# An antibody against the tryptophan face of a HicB-like antitoxin

A tryptophan, the only one in the target, sits on a helix in this binding site. Strands and a short loop lie to one side, and a tyrosine-bearing helix near the end of the chain completes the surface. The target is a HicB-like antitoxin domain-containing protein from the Terrabacteria group, and the binder is an antibody Fv.

Target sequence: MKLTYPIVLIPFRDGSGGYTVEIPDLPGCVTEGRDLAEALFMAQDAASGWVLTELKDGKPIPTTSNLTEIKPDNPDAMVRIVTLDMDAYATKYGRE

Starting design: VH: EVTLKESGPALVKPTQTLTLTCTFSGFSLDLPSMKVGWIRQPPGKALEWLANIHYIDYKHYNPSLKNRLTISKDTSKNQVVLTMTNMDPVDTATYYCARVLFASFDVWGQGTMVTVSS VL: DIQMTQSPSSLSASVGDRVTITCLASEDISKNLAWYQQKPGKAPKLLIYAASYLQSGVPSRFSGSGSGTDYTLTISSLQPEDFATYYCQQSGPRQSTFGGGTKVEIK

Predicted structure:
């Protein structure tokens, strides 16, 4: 099962090159990275863990928003897409 | 069922180092997006966050206490350890560990009271 | 770092009253805010996460709202078991900050 979600990357204010990541369709799914590559990895990981938790609780998976519908208030924010491979993720972490 | 339990000394003398252990069950810190945090509460006062630890060993500390705190984990034992140096009577508090889910502390331990006194 | 200002620090109310507690962040926290209830001698209990989402097992009389820097917890009809202290918390990935608490007392 493959899922796609838009994510919002917000640069740290300290100029370090790191990002906070929010996933609008997944309430409470927030993470960070010390650079863009790490932030994208951490976002995929956090979103996958979020979805796995909801699946274990028997809850529905949120509908994906269109990328063009994501309008962050922060002018420095970037919007990107992450793709989740839930079969691979569940095989690695989800059998518990 | 997710549970956490704090263990450590009830009484510590000023200047000593406090070591607290959080033992948890029903989840594992080797799962993605899992964190455990420590929070304290002086008698009759507000909650104060101390530290969080993430499964890939990201650690974050309360900036006002950063030089005194160390957090670590032993995923094979389902344990998280908090060390706080140079204890003072103002550090007298109930210390909680809690699981982070959805960026929030969704399950808490019962807490352990630590008194710092001569 | 982010500061959370919670108001009022205490209030008195009767059973059945609508209670509103506010929390003001020093900067935009993008709805990364949680609400907790704590009774004397007990650990806090999560009520609301992500500003407005009800934790499993929490009664529907509790609701959260807000965005940006301004957030509100509402109890639509106060019950006897709701007399407690309430805390907001900025729940970001790199740091966490609690408000000063609001004690809700019987009038």
């Amino acid at each position: 099962m493959k899922l796609t979600y838009p994510i919002v990357l917000i640069p740290f204010r300290d100029g370090s090159g790191g990002y906070t990541v929010e996933i609008p369709d997944l309430p409470g799914c927030v993470t960070e990275g010390r650079d863009l590559a790490e932030a994208l990895f951490m976002a995929q990981d956090a979103a996958s863990g979020w979805v796995l938790t909801e699946l274990k609780d028997g809850k529905p998976i949120p509908t994906t928003s269109n990328l063009t519908e994501i309008k962050p208030d922060n002018p420095d924010a970037m919007v990107r897409i992450v793709t989740l491979d839930m079969d691979a993720y569940a095989t690695k972490y989800g059998r518990e | 069922e997710v549970t956490l339990k704090e263990s450590g000394p009830a009484l510590v003398k000023p200047t000593q180092t406090l070591t607290l252990t959080c033992t948890f069950s029903g989840f594992s810190l080797d799962l993605p997006s899992m964190k455990v945090g420590w929070i304290r509460q002086p008698p009759g006062k507000a909650l104060e966050w101390l530290a969080n630890i993430h499964y890939i060993d990201y650690k974050h500390y309360n900036p006002s206490l950063k030089n005194r705190l160390t957090i670590s984990k032993d995923t094979s034992k389902n344990q998280v350890v908090l060390t706080m140096t140079n204890m003072d009577p103002v550090d007298t508090a109930t210390y909680y560990c809690a699981r982070v889910l959805f960026a929030s502390f969704d399950v808490w331990g019962q807490g352990t009271m630590v008194t710092v006194s001569s | 770092d982010i500061q959370m200002t919670q108001s009022p620090s205490s209030l008195s109310a009767s059973v059945g009253d609508r209670v509103t507690i506010t929390c003001l962040a020093s900067e935009d926290i993008s709805k990364n805010l949680a609400w907790y209830q704590q009774k004397p001698g007990k650990a806090p209990k999560l009520l609301i996460y992500a500003a407005s989402y009800l934790q499993s097992g929490v009664p529907s009389r509790f609701s959260g709202s807000g965005s940006g820097t301004d957030y509100t917890l509402t109890i639509s009809s106060l019950q006897p078991e709701d007399f407690a202290t309430y805390y907001c918390q900025q729940s970001g990935p790199r740091q966490s900050t609690f408000g000063g608490g609001t004690k809700v007392e019987i009038k």

Every complex here is a computed model, and every binding outcome is a prediction rather than a measurement. Numbering runs sequentially along each chain. Antibody residues are marked heavy-chain or light-chain, and unmarked residues belong to the target. Each trial modifies the incumbent, the best design so far, and is compared with it.

## The E32 strand and the P27 loop

Trial 1 combines heavy-chain Y58M/L101D with light-chain E27M and is predicted to weaken binding. In the incumbent, heavy-chain Y58 in CDR-H2 lies against E32 and R34 and hydrogen-bonds to E38. Heavy-chain L101 grazes T53, and light-chain E27 forms a salt bridge with R13. The variant cannot be placed reliably, so lost polar contacts and an added negative charge near an acidic surface are only possible causes.

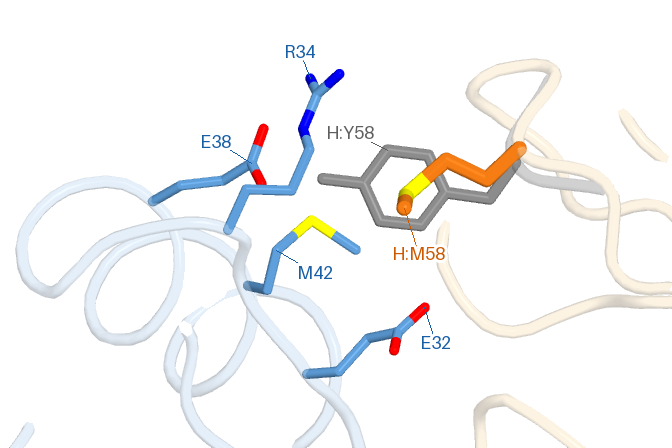
Heavy-chain Y58M, overlaid on the earlier pose near E32, R34 and E38, with the old side chain gray, the new one orange and target residues blue. Each close-up shows one of several predicted models, with close polar atoms joined by dashes; the text counts only contacts that most of the models share.

Trial 2, heavy-chain Y55V/Y58F, leaves predicted binding about the same. Valine gives up the hydrogen bond and packing that heavy-chain Y55 makes with D45. Phenylalanine stays against E32 and R34 but has no hydroxyl to offer E38. Neither hydrogen bond seems essential, although a new one from light-chain Y49 to E54 may compensate. The incumbent stays.

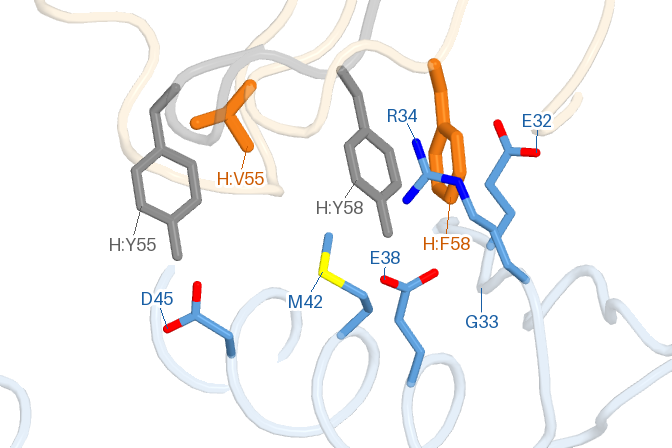
Heavy-chain Y55V/Y58F with E32, R34, E38 and D45.

In trial 3, heavy-chain A103N with light-chain R94V is predicted to weaken binding greatly. The original alanine in CDR-H3 just reaches G28 and V30, while the arginine in CDR-L3 rests on F12 and pairs with E32. No dependable pose emerges for the variant. Asparagine may crowd a tight spot, and valine cannot replace arginine's reach or charge.

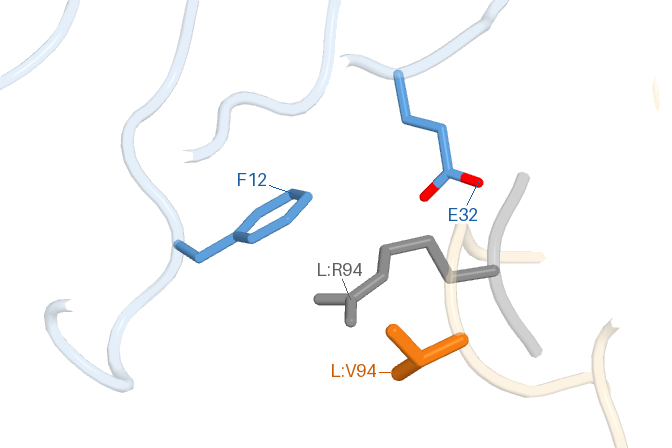
Light-chain R94V, overlaid on the earlier pose beside F12 and E32.

Light-chain S30Y/A50Q, in trial 4, is also predicted to weaken binding sharply. Beforehand, the serine in CDR-L1 brushes E22 and the alanine in CDR-L2 sits against P27. The larger replacements may not fit, but the variant's placement is too uncertain to confirm this.

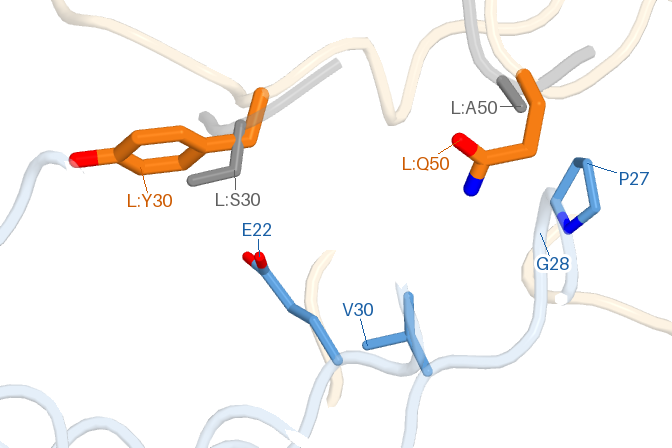
Light-chain S30Y/A50Q with E22, P27, G28 and V30.

Trial 5 makes a single substitution, heavy-chain Y58R, which is predicted to strengthen binding greatly. Where tyrosine offers E38 a hydrogen bond, arginine forms salt bridges with both E32 and E38. It also lies against R34, but the flanking carboxylates plausibly outweigh that repulsion. Since phenylalanine here accompanies no gain, positive charge is the likely advantage. This variant becomes the incumbent.

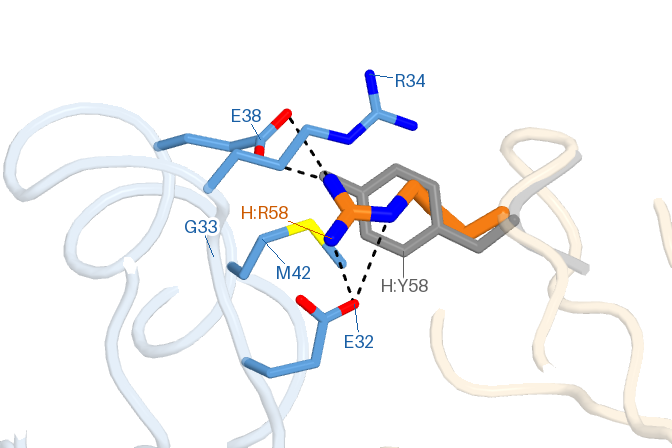
Heavy-chain Y58R among E32, R34 and E38.

## The helix around W50

Trial 6 pairs heavy-chain Y55K with light-chain Y53W, and predicted binding weakens markedly. Lysine leaves the tyrosine's partner, D45, and hydrogen-bonds to Y93 instead, while tryptophan keeps the light-chain contact with P27. The contacts do not explain so large a drop, since trial 2 tolerates losing D45. Still, a lysine placed near an aspartate does not necessarily pair with it.

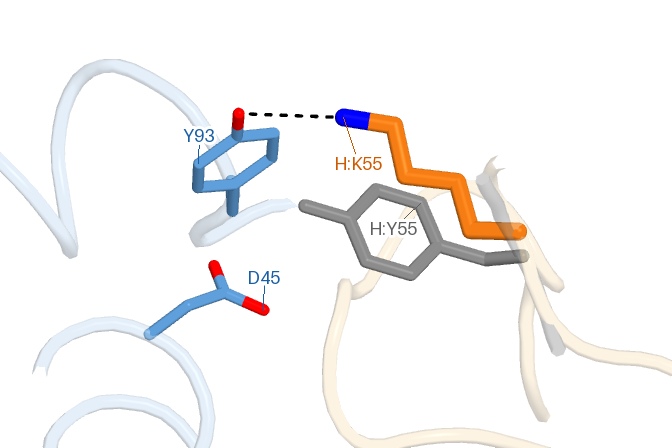
Heavy-chain Y55K with D45 and Y93.

Heavy-chain S33G and light-chain Y53R, together in trial 7, are predicted to weaken binding. The serine in CDR-H1 nestles against G49, whereas glycine only skims D45. Arginine, like the tyrosine it replaces, lies on P27. A looser heavy-chain loop or poorer packing against the proline could be responsible.

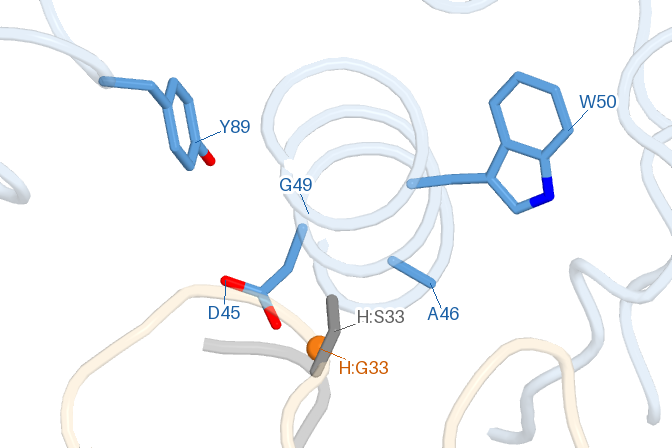
Heavy-chain S33G near D45, A46, G49 and W50.

In trial 8, heavy-chain F102K with light-chain N32F is predicted to strengthen binding. The lysine in CDR-H3 retains phenylalanine's packing against G28 and W50 and adds a salt bridge to E54, despite the nearby K59. Its hydrocarbon stem and charged tip seem suited to a tryptophan with an acidic neighbor. In CDR-L1, an asparagine that hardly reaches the target gives way to a ring spanning E22, G28, C29 and V30. Either substitution could drive the gain, and both are carried forward.

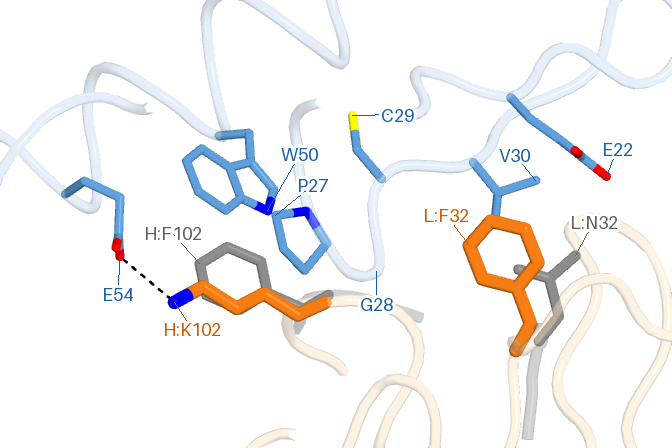
Heavy-chain F102K and light-chain N32F with E22, G28, V30, W50 and E54.

Trial 9 brings together heavy-chain P32W/I56W and light-chain P93L, a set predicted to weaken binding. Heavy-chain W32 keeps Y89 and Y93 and extends to G49, L52 and T53, while heavy-chain W56 adds F41 to the existing M42 contact. Meanwhile, light-chain L93 loses proline's contact with T20, and heavy-chain S33 and Y55 give up packing of their own. The added bulk may disturb the surrounding fit.

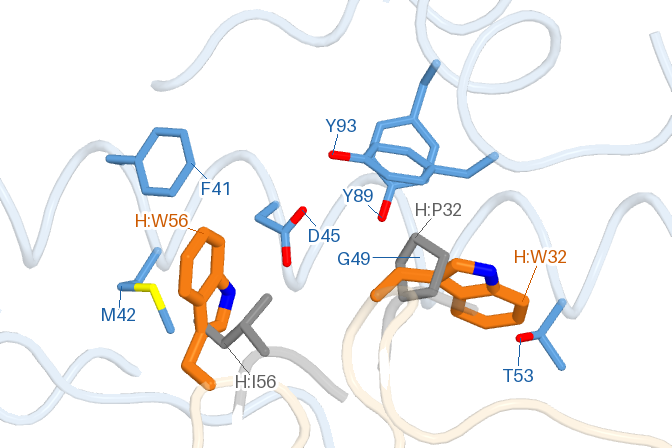
Heavy-chain P32W/I56W with F41, M42, G49, Y89 and Y93.

## Y89, Y93 and the target's tail

Heavy-chain D30R, alone in trial 10, makes little difference to predicted binding and is not kept. Aspartate grazes Y93, and arginine only brushes Y93 and E96. Reversing the charge yields no salt bridge, perhaps because this position is so peripheral.

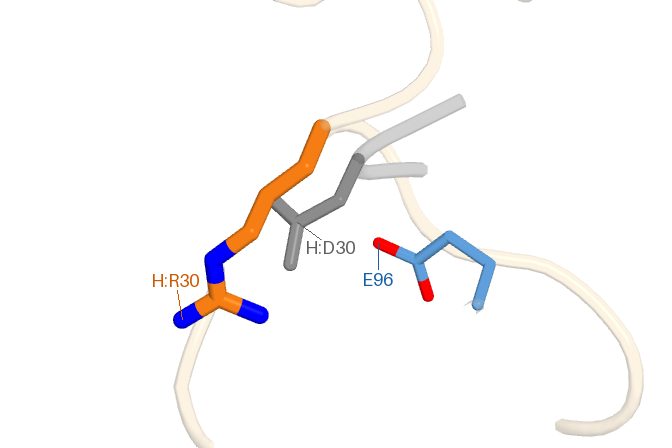
Heavy-chain D30R beside E96.

With heavy-chain L31R/Y55A and light-chain F32R, trial 11 leaves predicted binding essentially unchanged. Heavy-chain R31 settles against Y89 and Y93, where leucine makes little contact, but alanine abandons heavy-chain Y55's hold on D45 and Y93. Light-chain R32 keeps V30 and trades the ring's broader packing for a salt bridge to E22. Gains and losses may cancel, and the incumbent stands.

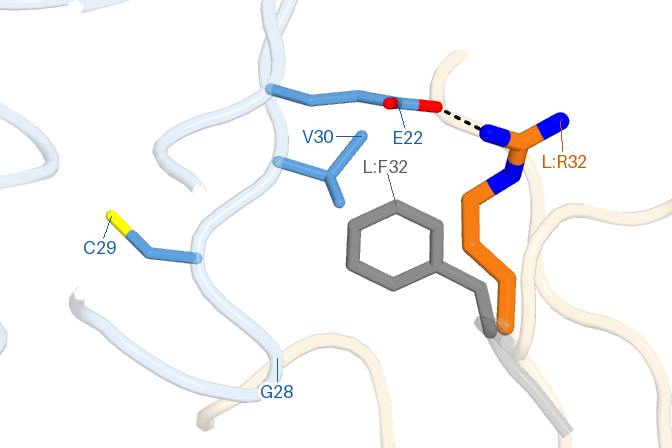
Light-chain F32R with E22, G28, C29 and V30.

Trial 12 tests heavy-chain P32F/Y55N, and predicted binding again holds level. Phenylalanine keeps proline's contact with Y93 but exchanges Y89 for L52 and K56. Asparagine finds no lasting partner, while heavy-chain S33 picks up a hydrogen bond to D45, possibly standing in for the missing tyrosine. Neither substitution is retained.

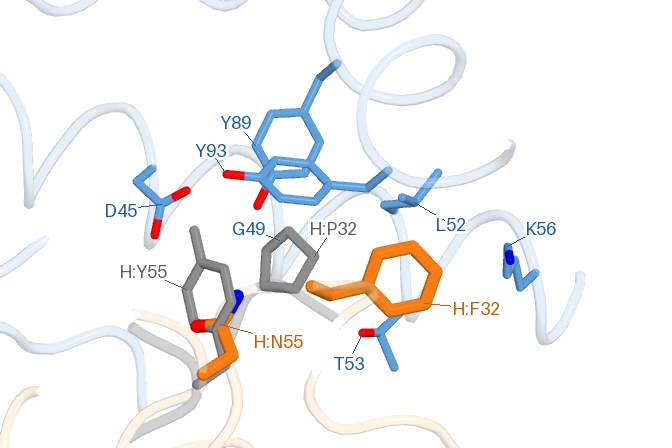
Heavy-chain P32F/Y55N with D45, L52, K56, Y89 and Y93.

Heavy-chain D30R/L31R/H54N, in trial 13, is predicted to strengthen binding. Heavy-chain R31 again improves on leucine's faint contact by lying against Y89 and Y93, and heavy-chain P32 shifts from those rings to F41 and M42. Heavy-chain S28 gains a hydrogen bond to E96. Heavy-chain R30 and N54, like their predecessors, make only glancing contact. Each arginine has already appeared in a neutral trial and the asparagine is never tested alone, so credit goes to the set, which may reseat CDR-H1. All three enter the incumbent.

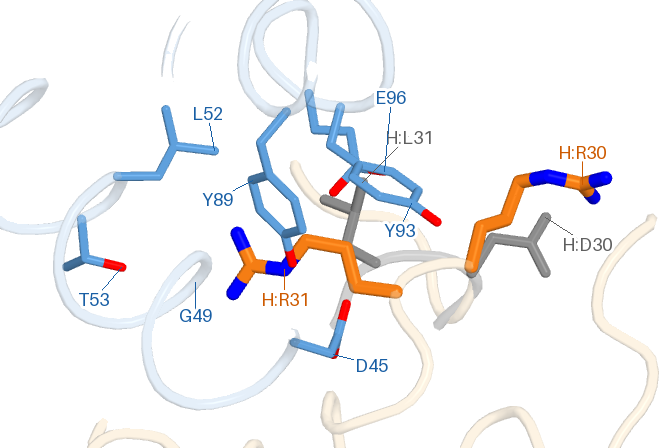
Heavy-chain D30R/L31R near Y89, Y93 and E96, with the old binder overlaid on the new pose.

## The strand at V30

Trial 14 joins heavy-chain Y55G to light-chain F32V and is predicted to strengthen binding. By now heavy-chain Y55 has no stable target contact, and glycine makes none either. Valine keeps V30 but releases E22 and G28. Elsewhere, heavy-chain S28 and R30 close in on E96, and heavy-chain R31 swaps packing against Y89 for a hydrogen bond. Local contacts do not explain the gain, though shedding bulk may let the loops settle. Both substitutions are kept.

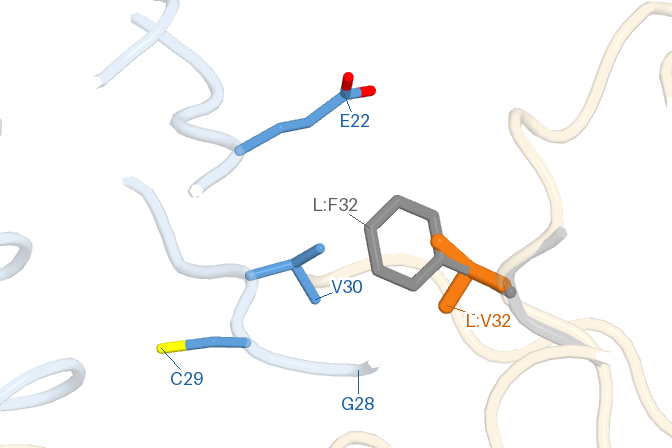
Light-chain F32V with E22, G28, C29 and V30.

In trial 15, heavy-chain R31I/P32A with light-chain P93Y is predicted to weaken binding. Isoleucine stays on Y93 but cannot make arginine's hydrogen bond to Y89. Alanine keeps F41 and M42 while losing D45. Light-chain Y93 loses T20, as leucine does in trial 9. That parallel suggests proline suits CDR-L3, although neither trial isolates it.

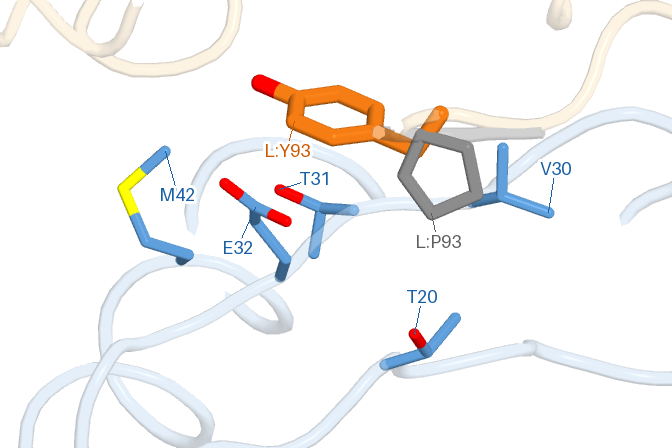
Light-chain P93Y with T20, V30, T31 and E32.

## The whole interface

The trial 14 design ranks best overall and is predicted to bind far more strongly than the start. It carries heavy-chain D30R/L31R/H54N/Y55G/Y58R/F102K and light-chain N32V.

Final design: VH: EVTLKESGPALVKPTQTLTLTCTFSGFSLRRPSMKVGWIRQPPGKALEWLANINGIDRKHYNPSLKNRLTISKDTSKNQVVLTMTNMDPVDTATYYCARVLKASFDVWGQGTMVTVSS VL: DIQMTQSPSSLSASVGDRVTITCLASEDISKVLAWYQQKPGKAPKLLIYAASYLQSGVPSRFSGSGSGTDYTLTISSLQPEDFATYYCQQSGPRQSTFGGGTKVEIK

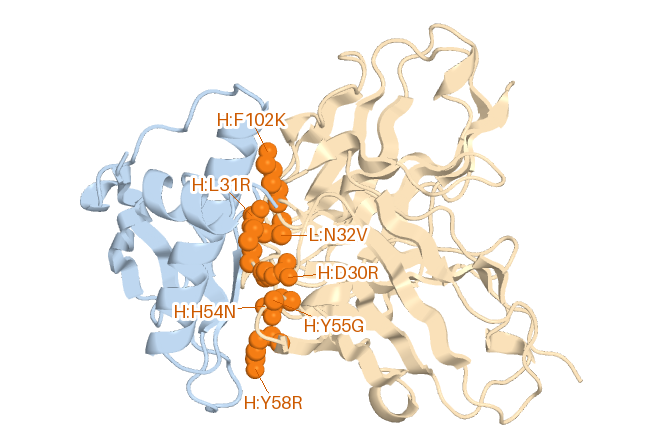
The whole final complex, with the target pale blue, the binder pale orange and side chains that differ from the start as orange spheres.

The predictions favor long, positive side chains where they can reach this target's carboxylates or lie along its rings. The clearest case is heavy-chain R58, which pairs with E32 in the final model. Support for heavy-chain K102 against W50 and E54, and for heavy-chain R31 against Y89 and Y93, comes only from combined substitutions. Charge alone seems insufficient, since heavy-chain D30R by itself changes little.

Around these anchors, the models favor compact residues: heavy-chain P32 on F41 and M42, heavy-chain S33 at D45, heavy-chain A103 at G28, light-chain S30 at E22, light-chain V32 on V30 and light-chain A50 on P27. They also favor keeping light-chain Y53 on P27 and light-chain P93 and R94 along the E32 strand. Heavy-chain position 55 needs no side chain in the final setting.

The substitutions to avoid, all judged from combined trials, are those that enlarge the small residues facing E22, P27 and G28, replace light-chain P93 or R94, or put aspartate at heavy-chain 101 or lysine at heavy-chain 55.